# Interface review of a minibinder against BaeR

The target was the DNA-binding transcriptional regulator BaeR from Caballeronia.

Target sequence: MQSPIPNHERELSKWQKLQGSLIINGKIVFFKDTDTLASLQHRRSIRLSPLSARTLIIFAFCPFDVIKREKLMRALWYDHGFIVTENSLNQAVCKLRESFRAIYCDQDFIKTIPRIGYSFVGSVHVDTRSIDEIFPGGAPPAPKHHASAT

Starting binder sequence: MSNKEIFKEFMKSAKELLKSGKEALAAGLTENLAFRFQQDFAELFSKYLDSVSEPSEEDIEKLSEIKDEVSKLLFELEDEAAKRQ

All structures here were computed, and the binding outcomes are predictions drawn from them, not measurements.

## The surface around target F64 and I113

The first variant changed the binder's F to S at position 45 and E to Q at position 54. Benchmarked against its parent, the starting design, it ranked far lower for predicted binding. F45, on helix 2, had rested against target F64 and V121, which serine hardly reached. In the binder's loop, neutral Q54 gave up the salt bridge to target R115. Either loss could have been responsible.

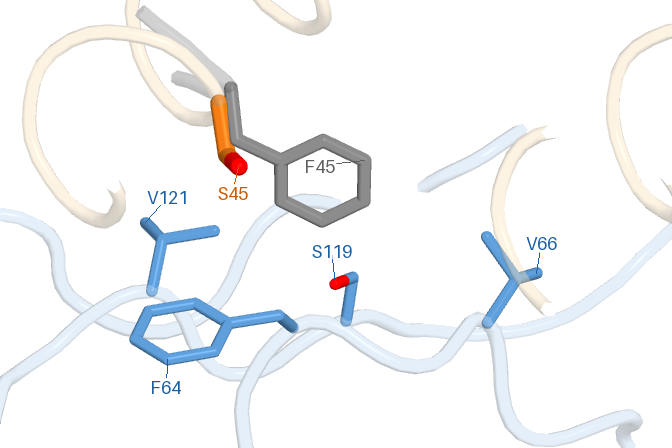
F to S at position 45, with the old side chain in gray, the new one in orange, and target F64, V66, S119 and V121 in blue. In every panel, a dashed line is a polar contact in that particular model; the text counts only contacts that most of the models share.

S to A at position 46 with L to E at position 49 was flagged for a large predicted loss of affinity. S46 had hydrogen-bonded to target K111, and L49 had lain against target K111 and I113. The variant could not be placed reliably, so its contacts were unknown, but a charge in leucine's nonpolar seat was a plausible cause.

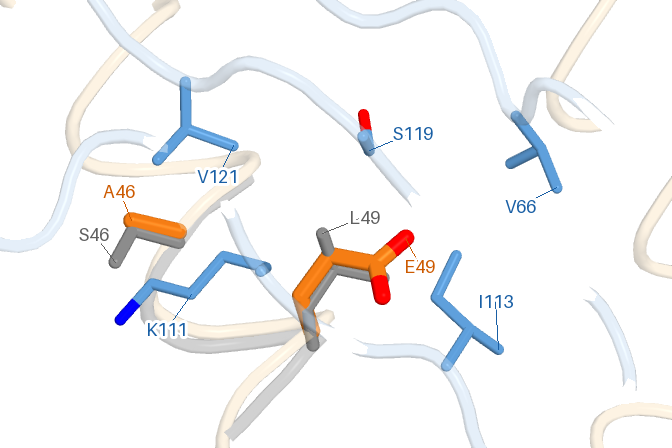
L to E at position 49 and S to A at position 46, laid onto the parent's pose beside target K111, I113 and V121.

For P to L at position 55 with S to L at position 71, the takeaway was that predicted binding held steady, and the parent was kept. L55 preserved the loop's nonpolar contact with target I113 and I116. On helix 3, L71 left target P6 and only grazed N7, P63 and F64. Binder Q38 also lost its hydrogen bond to the target V124 backbone, at no evident net cost.

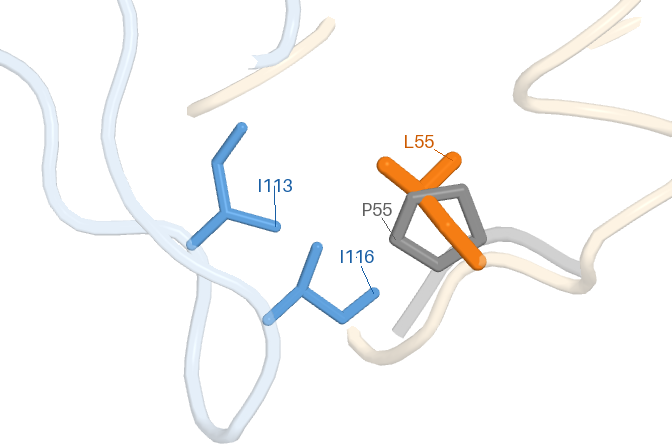
P to L at position 55, beside target I113 and I116.

F to I at position 45 with S to M at position 53 probably left the binder holding the target far less tightly, according to the prediction. I45 still met target F64 and V121, while M53 made no lasting contact and binder V70 came away from F64. A branched aliphatic side chain may have been a poor substitute for the flat ring, though the loop mutation could also have contributed.

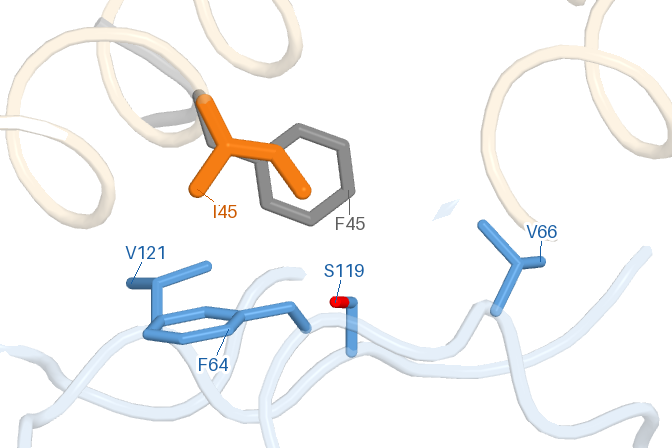
F to I at position 45, near target F64, V66, S119 and V121.

Modeling estimated that F to V at position 41 with D to S at position 68 greatly diminished binding. D68 had only brushed target I5, and S68 made no steady contact. V41 still reached target F64, but binder Q38 and V70 lost their packing there, and F45 lost target V121. This suggested that the larger ring helped organize its neighbors.

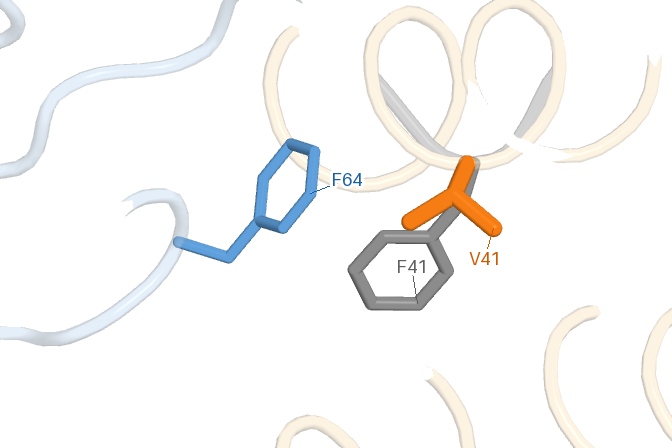
F to V at position 41, beside target F64.

Against the parent, P to I at position 55 with F to Q at position 75 ranked about equally for predicted binding and was not adopted. I55 held target I113 but released I116, and Q75 gave up the ring's contact with target P4. Neither lost contact appeared essential.

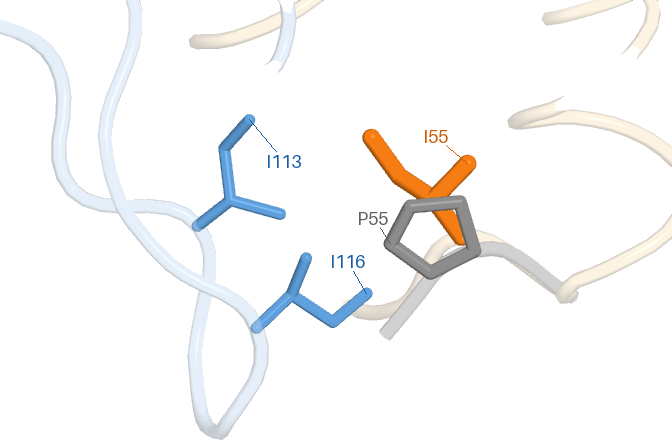
P to I at position 55, beside target I113 and I116.

F to P at position 45 with I to A at position 60 drew a flag for a large loss of predicted affinity. F45 had covered target F64 and V121, and I60 had covered target V66 and I116. No dependable bound arrangement emerged. Both mutations removed nonpolar bulk, and proline, which lacks a backbone amide hydrogen, may also have disrupted helix 2.

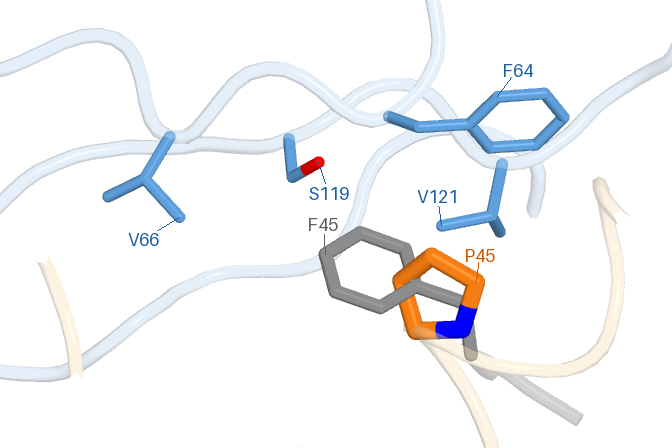
F to P at position 45, laid onto the parent's pose near target F64 and V121.

## Helix 2 beside target K111 and V121

With S to Y at position 46 and P to Y at position 55, predicted binding deteriorated sharply. Y46 lay against target K111 and V121 without serine's hydrogen bond, and Y55 kept target I113 but lost I116. Isoleucine at 55 had shed that same contact without evident harm, so the bulk of one or both rings seemed a likelier cause.

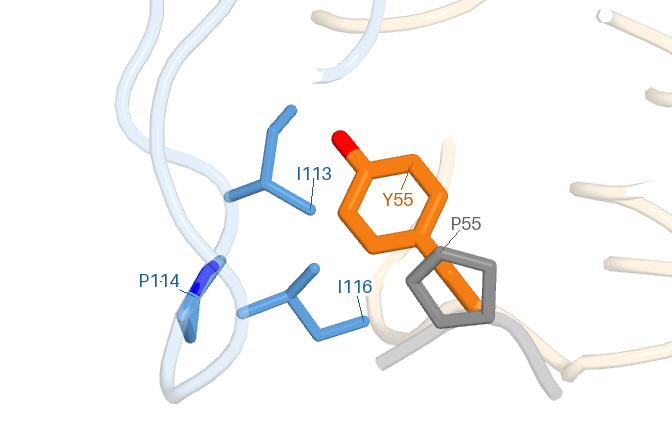
P to Y at position 55, beside target I113, P114 and I116.

L to M at position 49 with D to E at position 50 was expected to leave the binder attached far less tightly. M49 gained a backbone hydrogen bond to target K111 but traded target I113 for S119 and V121. E50 kept its negative charge yet lost the salt bridge to K111, and binder S46 lost its bond to that lysine too. The charge pair apparently depended on geometry as well as sign.

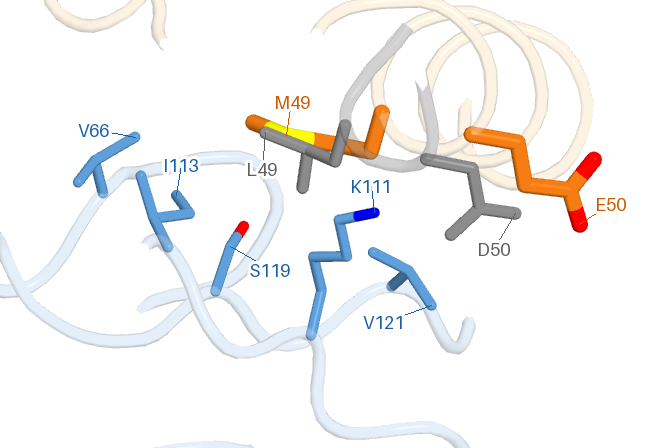
L to M at position 49 and D to E at position 50, near target K111, I113, S119 and V121.

The model estimated that A to G at position 42 with S to G at position 46 boosted binding, and this variant became the parent. A42 had pressed on target F64, while S46 had bonded to target K111 and touched V121. The glycines barely reached those residues, so the contacts did not explain the gain. Removing side chains one turn apart may have let the helix sit more comfortably, despite glycine's usual cost to helix stability.

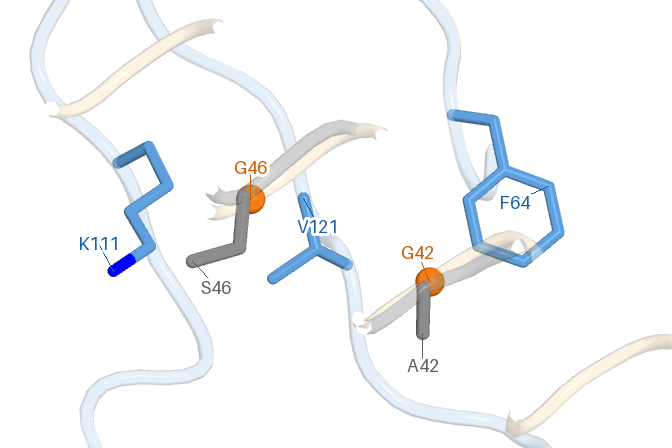
A to G at position 42 and S to G at position 46, facing target F64, K111 and V121.

## The polar border near target D65, K111 and S123

Benchmarked against this new parent, Q to H at position 39 with K to N at position 67 ranked lower for predicted binding. Position 39 only skimmed target N25 and S123 in either form. N67 gained a hydrogen bond to the target F64 backbone but lost lysine's contact with D65. Removing a positive charge beside that acid may have outweighed the new bond.

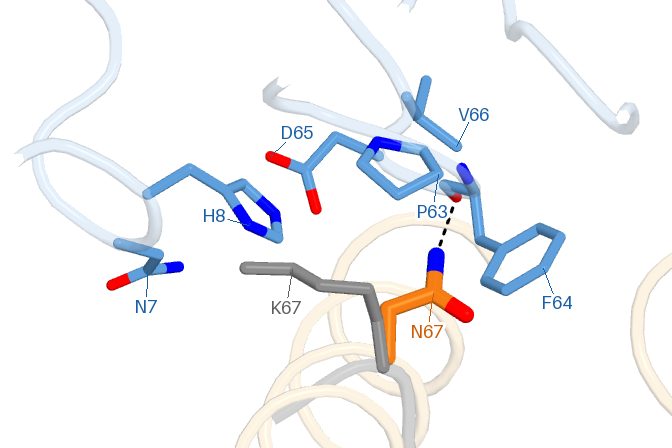
K to N at position 67, near target P63, F64, D65 and V66.

D to V at position 50 with K to E at position 67 was flagged for a steep drop in predicted affinity. The modeled placement was too uncertain to read contacts from. Chemically, valine could not preserve the salt bridge to target K111, and glutamate would be expected to repel target D65.

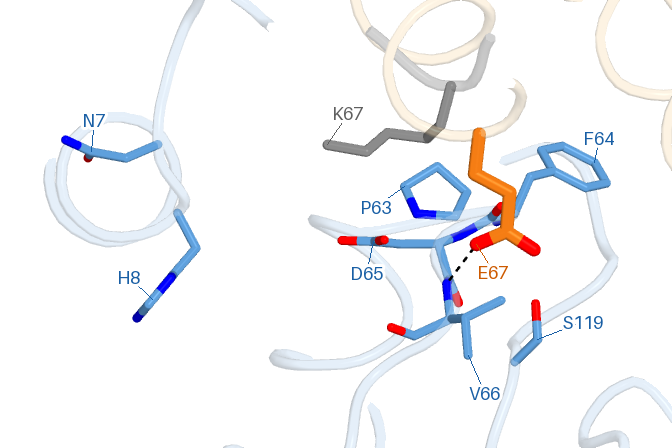
K to E at position 67, with target P63, F64, D65 and V66.

The takeaway for Q to S at position 39 with E to W at position 78 was that predicted binding deteriorated. S39 retained only a glancing contact with target S123. W78 reached target Q2, P4 and H125, where glutamate had held nothing steadily, but binder I60 lost target V66. The added peripheral contact may have come at the expense of more central packing.

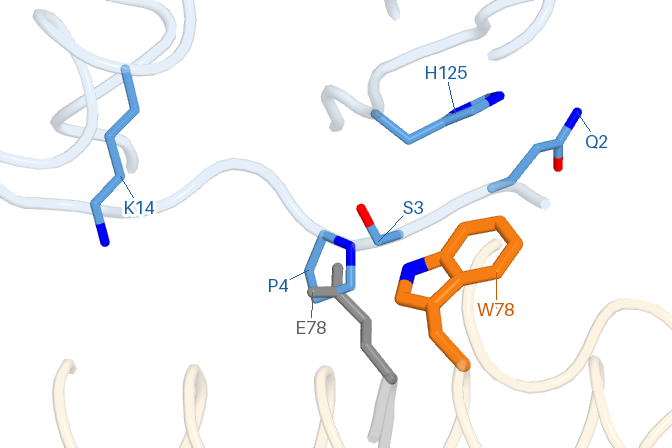
E to W at position 78, near target Q2, P4 and H125.

G to D at position 42 with S to I at position 71 probably loosened binding greatly, as modeled. D42 contacted target F64, V121 and G122 and bonded to the S123 backbone, while I71 picked up target P6 and N7. However, binder Q38 lost its bond to target V124. The likeliest cost was forcing a carboxylate, which prefers water, into the largely nonpolar space beside glycine.

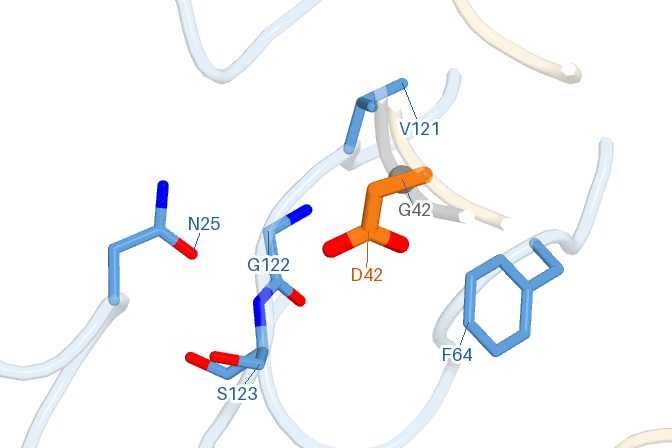
G to D at position 42, among target F64, V121, G122 and S123.

F to M at position 45 with D to G at position 50 was estimated to diminish binding. M45 maintained the packing against target F64 and V121, whereas G50 abandoned the salt bridge to target K111. The decline was milder than in the other variants at 45, perhaps because flexible methionine partly replaced the ring, but the parent and accompanying mutations differed.

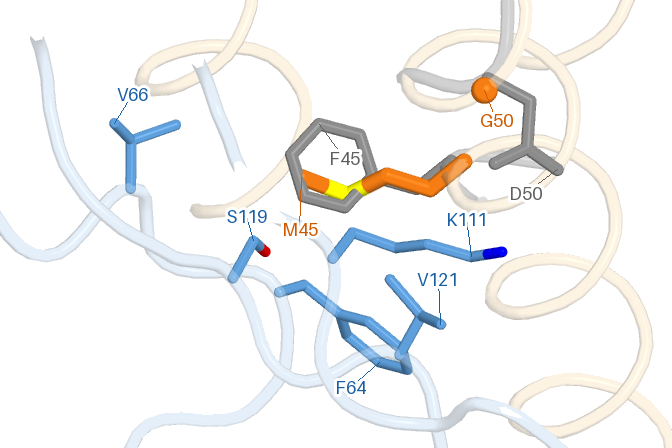
F to M at position 45 and D to G at position 50, near target F64, K111 and V121.

Compared with the parent, Q to E at position 38 with G to D at position 46 ranked far lower for predicted binding. E38 exchanged the hydrogen bond to the target V124 backbone for one to H125. D46 formed a salt bridge with target K111 and met V121, while binder V70 lost target F64. The new polar contacts may not have repaid the cost of partly burying the acids.

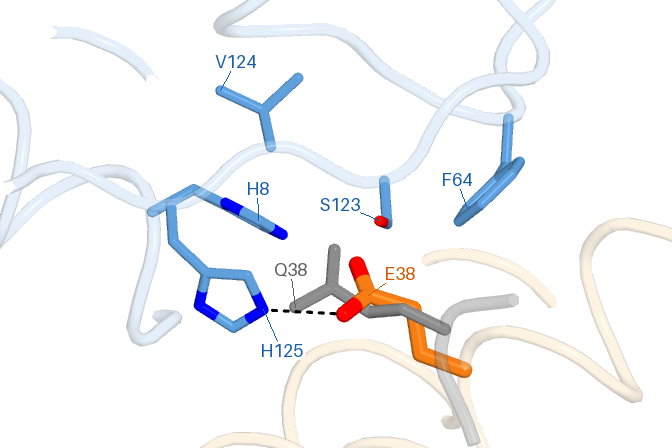
Q to E at position 38, near target F64, S123, V124 and H125.

## From the outer edges to the F64 patch

L to I at position 63 with F to Y at position 75 was flagged as making little difference to predicted affinity, so the parent stayed. Position 63 remained in marginal contact with target V66. Whereas F75 had no steady partner in this parent, Y75 lay along target S3 through P6 and hydrogen-bonded to R10. Extra contact near the target's N terminus again seemed to offer little, possibly because that segment is flexible.

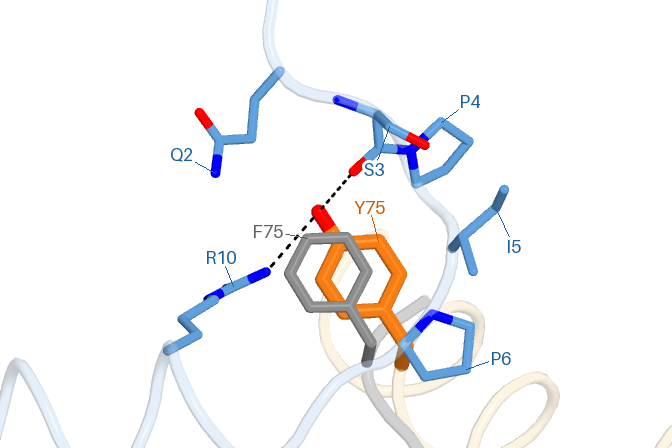
F to Y at position 75, beside target S3, P4, I5, P6 and R10.

With F to E at position 35 and P to V at position 55, predicted binding improved, and both mutations were carried forward. F35 had leaned on target N25 and G26, whereas E35 hydrogen-bonded to target S123 and H125. Binder Q39 gained a bond to the N25 backbone, and K67 formed a salt bridge with target D65. V55 kept target I113 but not I116. A polar residue plausibly suited this polar edge better, although neither mutation was tested alone.

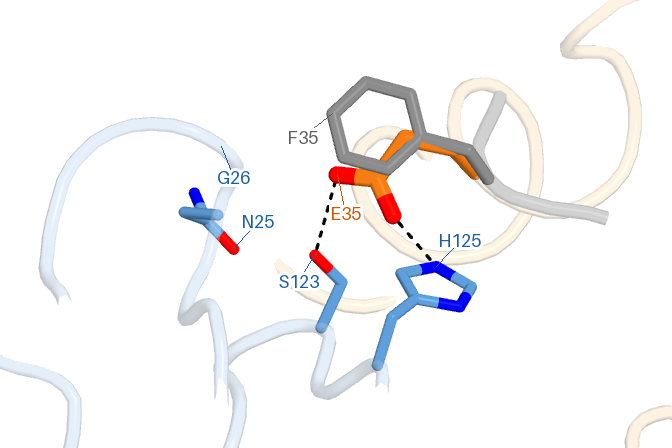
F to E at position 35, near target N25, G26, S123 and H125.

F to V at position 41 with D to R at position 50 was predicted to leave the binder holding far less tightly than the updated parent. V41 lost target F64, and R50 replaced the salt bridge with backbone-mediated hydrogen bonds to target K111 and V121. The binder shifted, breaking the bonds from its E35 to target S123 and from its Q39 to target N25. A missing ring and like charges near K111 could both have driven the move.

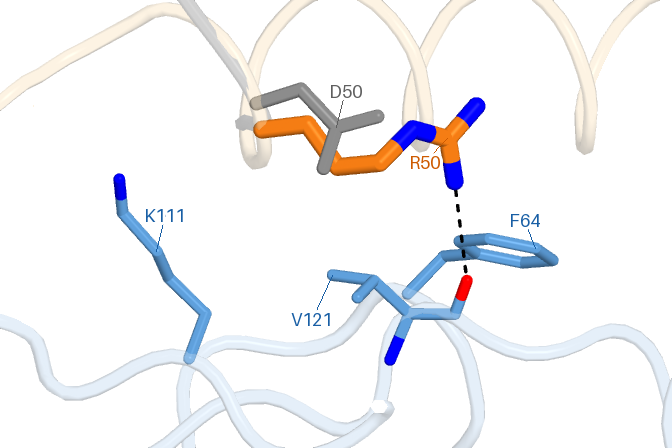
D to R at position 50, with the parent laid onto the new pose, near target F64, K111 and V121.

## The interface as a whole

The best design combined F to E at position 35, A to G at position 42, S to G at position 46 and P to V at position 55. It ranked above the starting design for predicted binding, and its interface was modeled with confidence.

Final binder sequence: MSNKEIFKEFMKSAKELLKSGKEALAAGLTENLAERFQQDFGELFGKYLDSVSEVSEEDIEKLSEIKDEVSKLLFELEDEAAKRQ

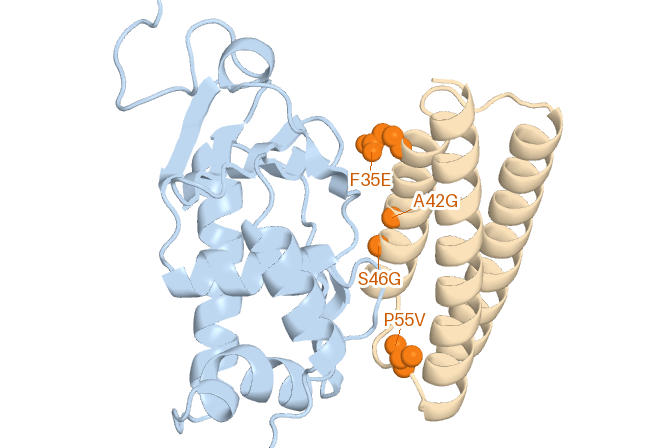
The whole final complex, with the target in pale blue, the binder in pale orange and the side chains that differ from the start as orange spheres.

Because mutations always came in pairs, the preferences at single positions remained inferences. The predictions favored a nonpolar center, with binder F41, F45 and V70 around target F64, L49 against target K111 and I113, and I60 against target I116. Aromatic rings fared best at 41 and 45, and glycines at 42 and 46. Position 55 accepted proline, leucine, isoleucine or valine against target I113.

Around that center, the favored design paired binder D50 with target K111, E54 with target R115 and K67 with target D65. Binder E35, Q38 and Q39 supplied hydrogen bonds to the edge formed by target N25 and S123 through H125.

The predictions disfavored variants that replaced the central rings, put acids at 38, 42, 46 or 49, placed tyrosines at 46 and 55, or substituted D50 or K67. Reaching for the target's N terminus brought no predicted gain. Overall, they favored keeping the aromatic center and its flanking charges, with minimal bulk at 42 and 46 and polar side chains at the edge.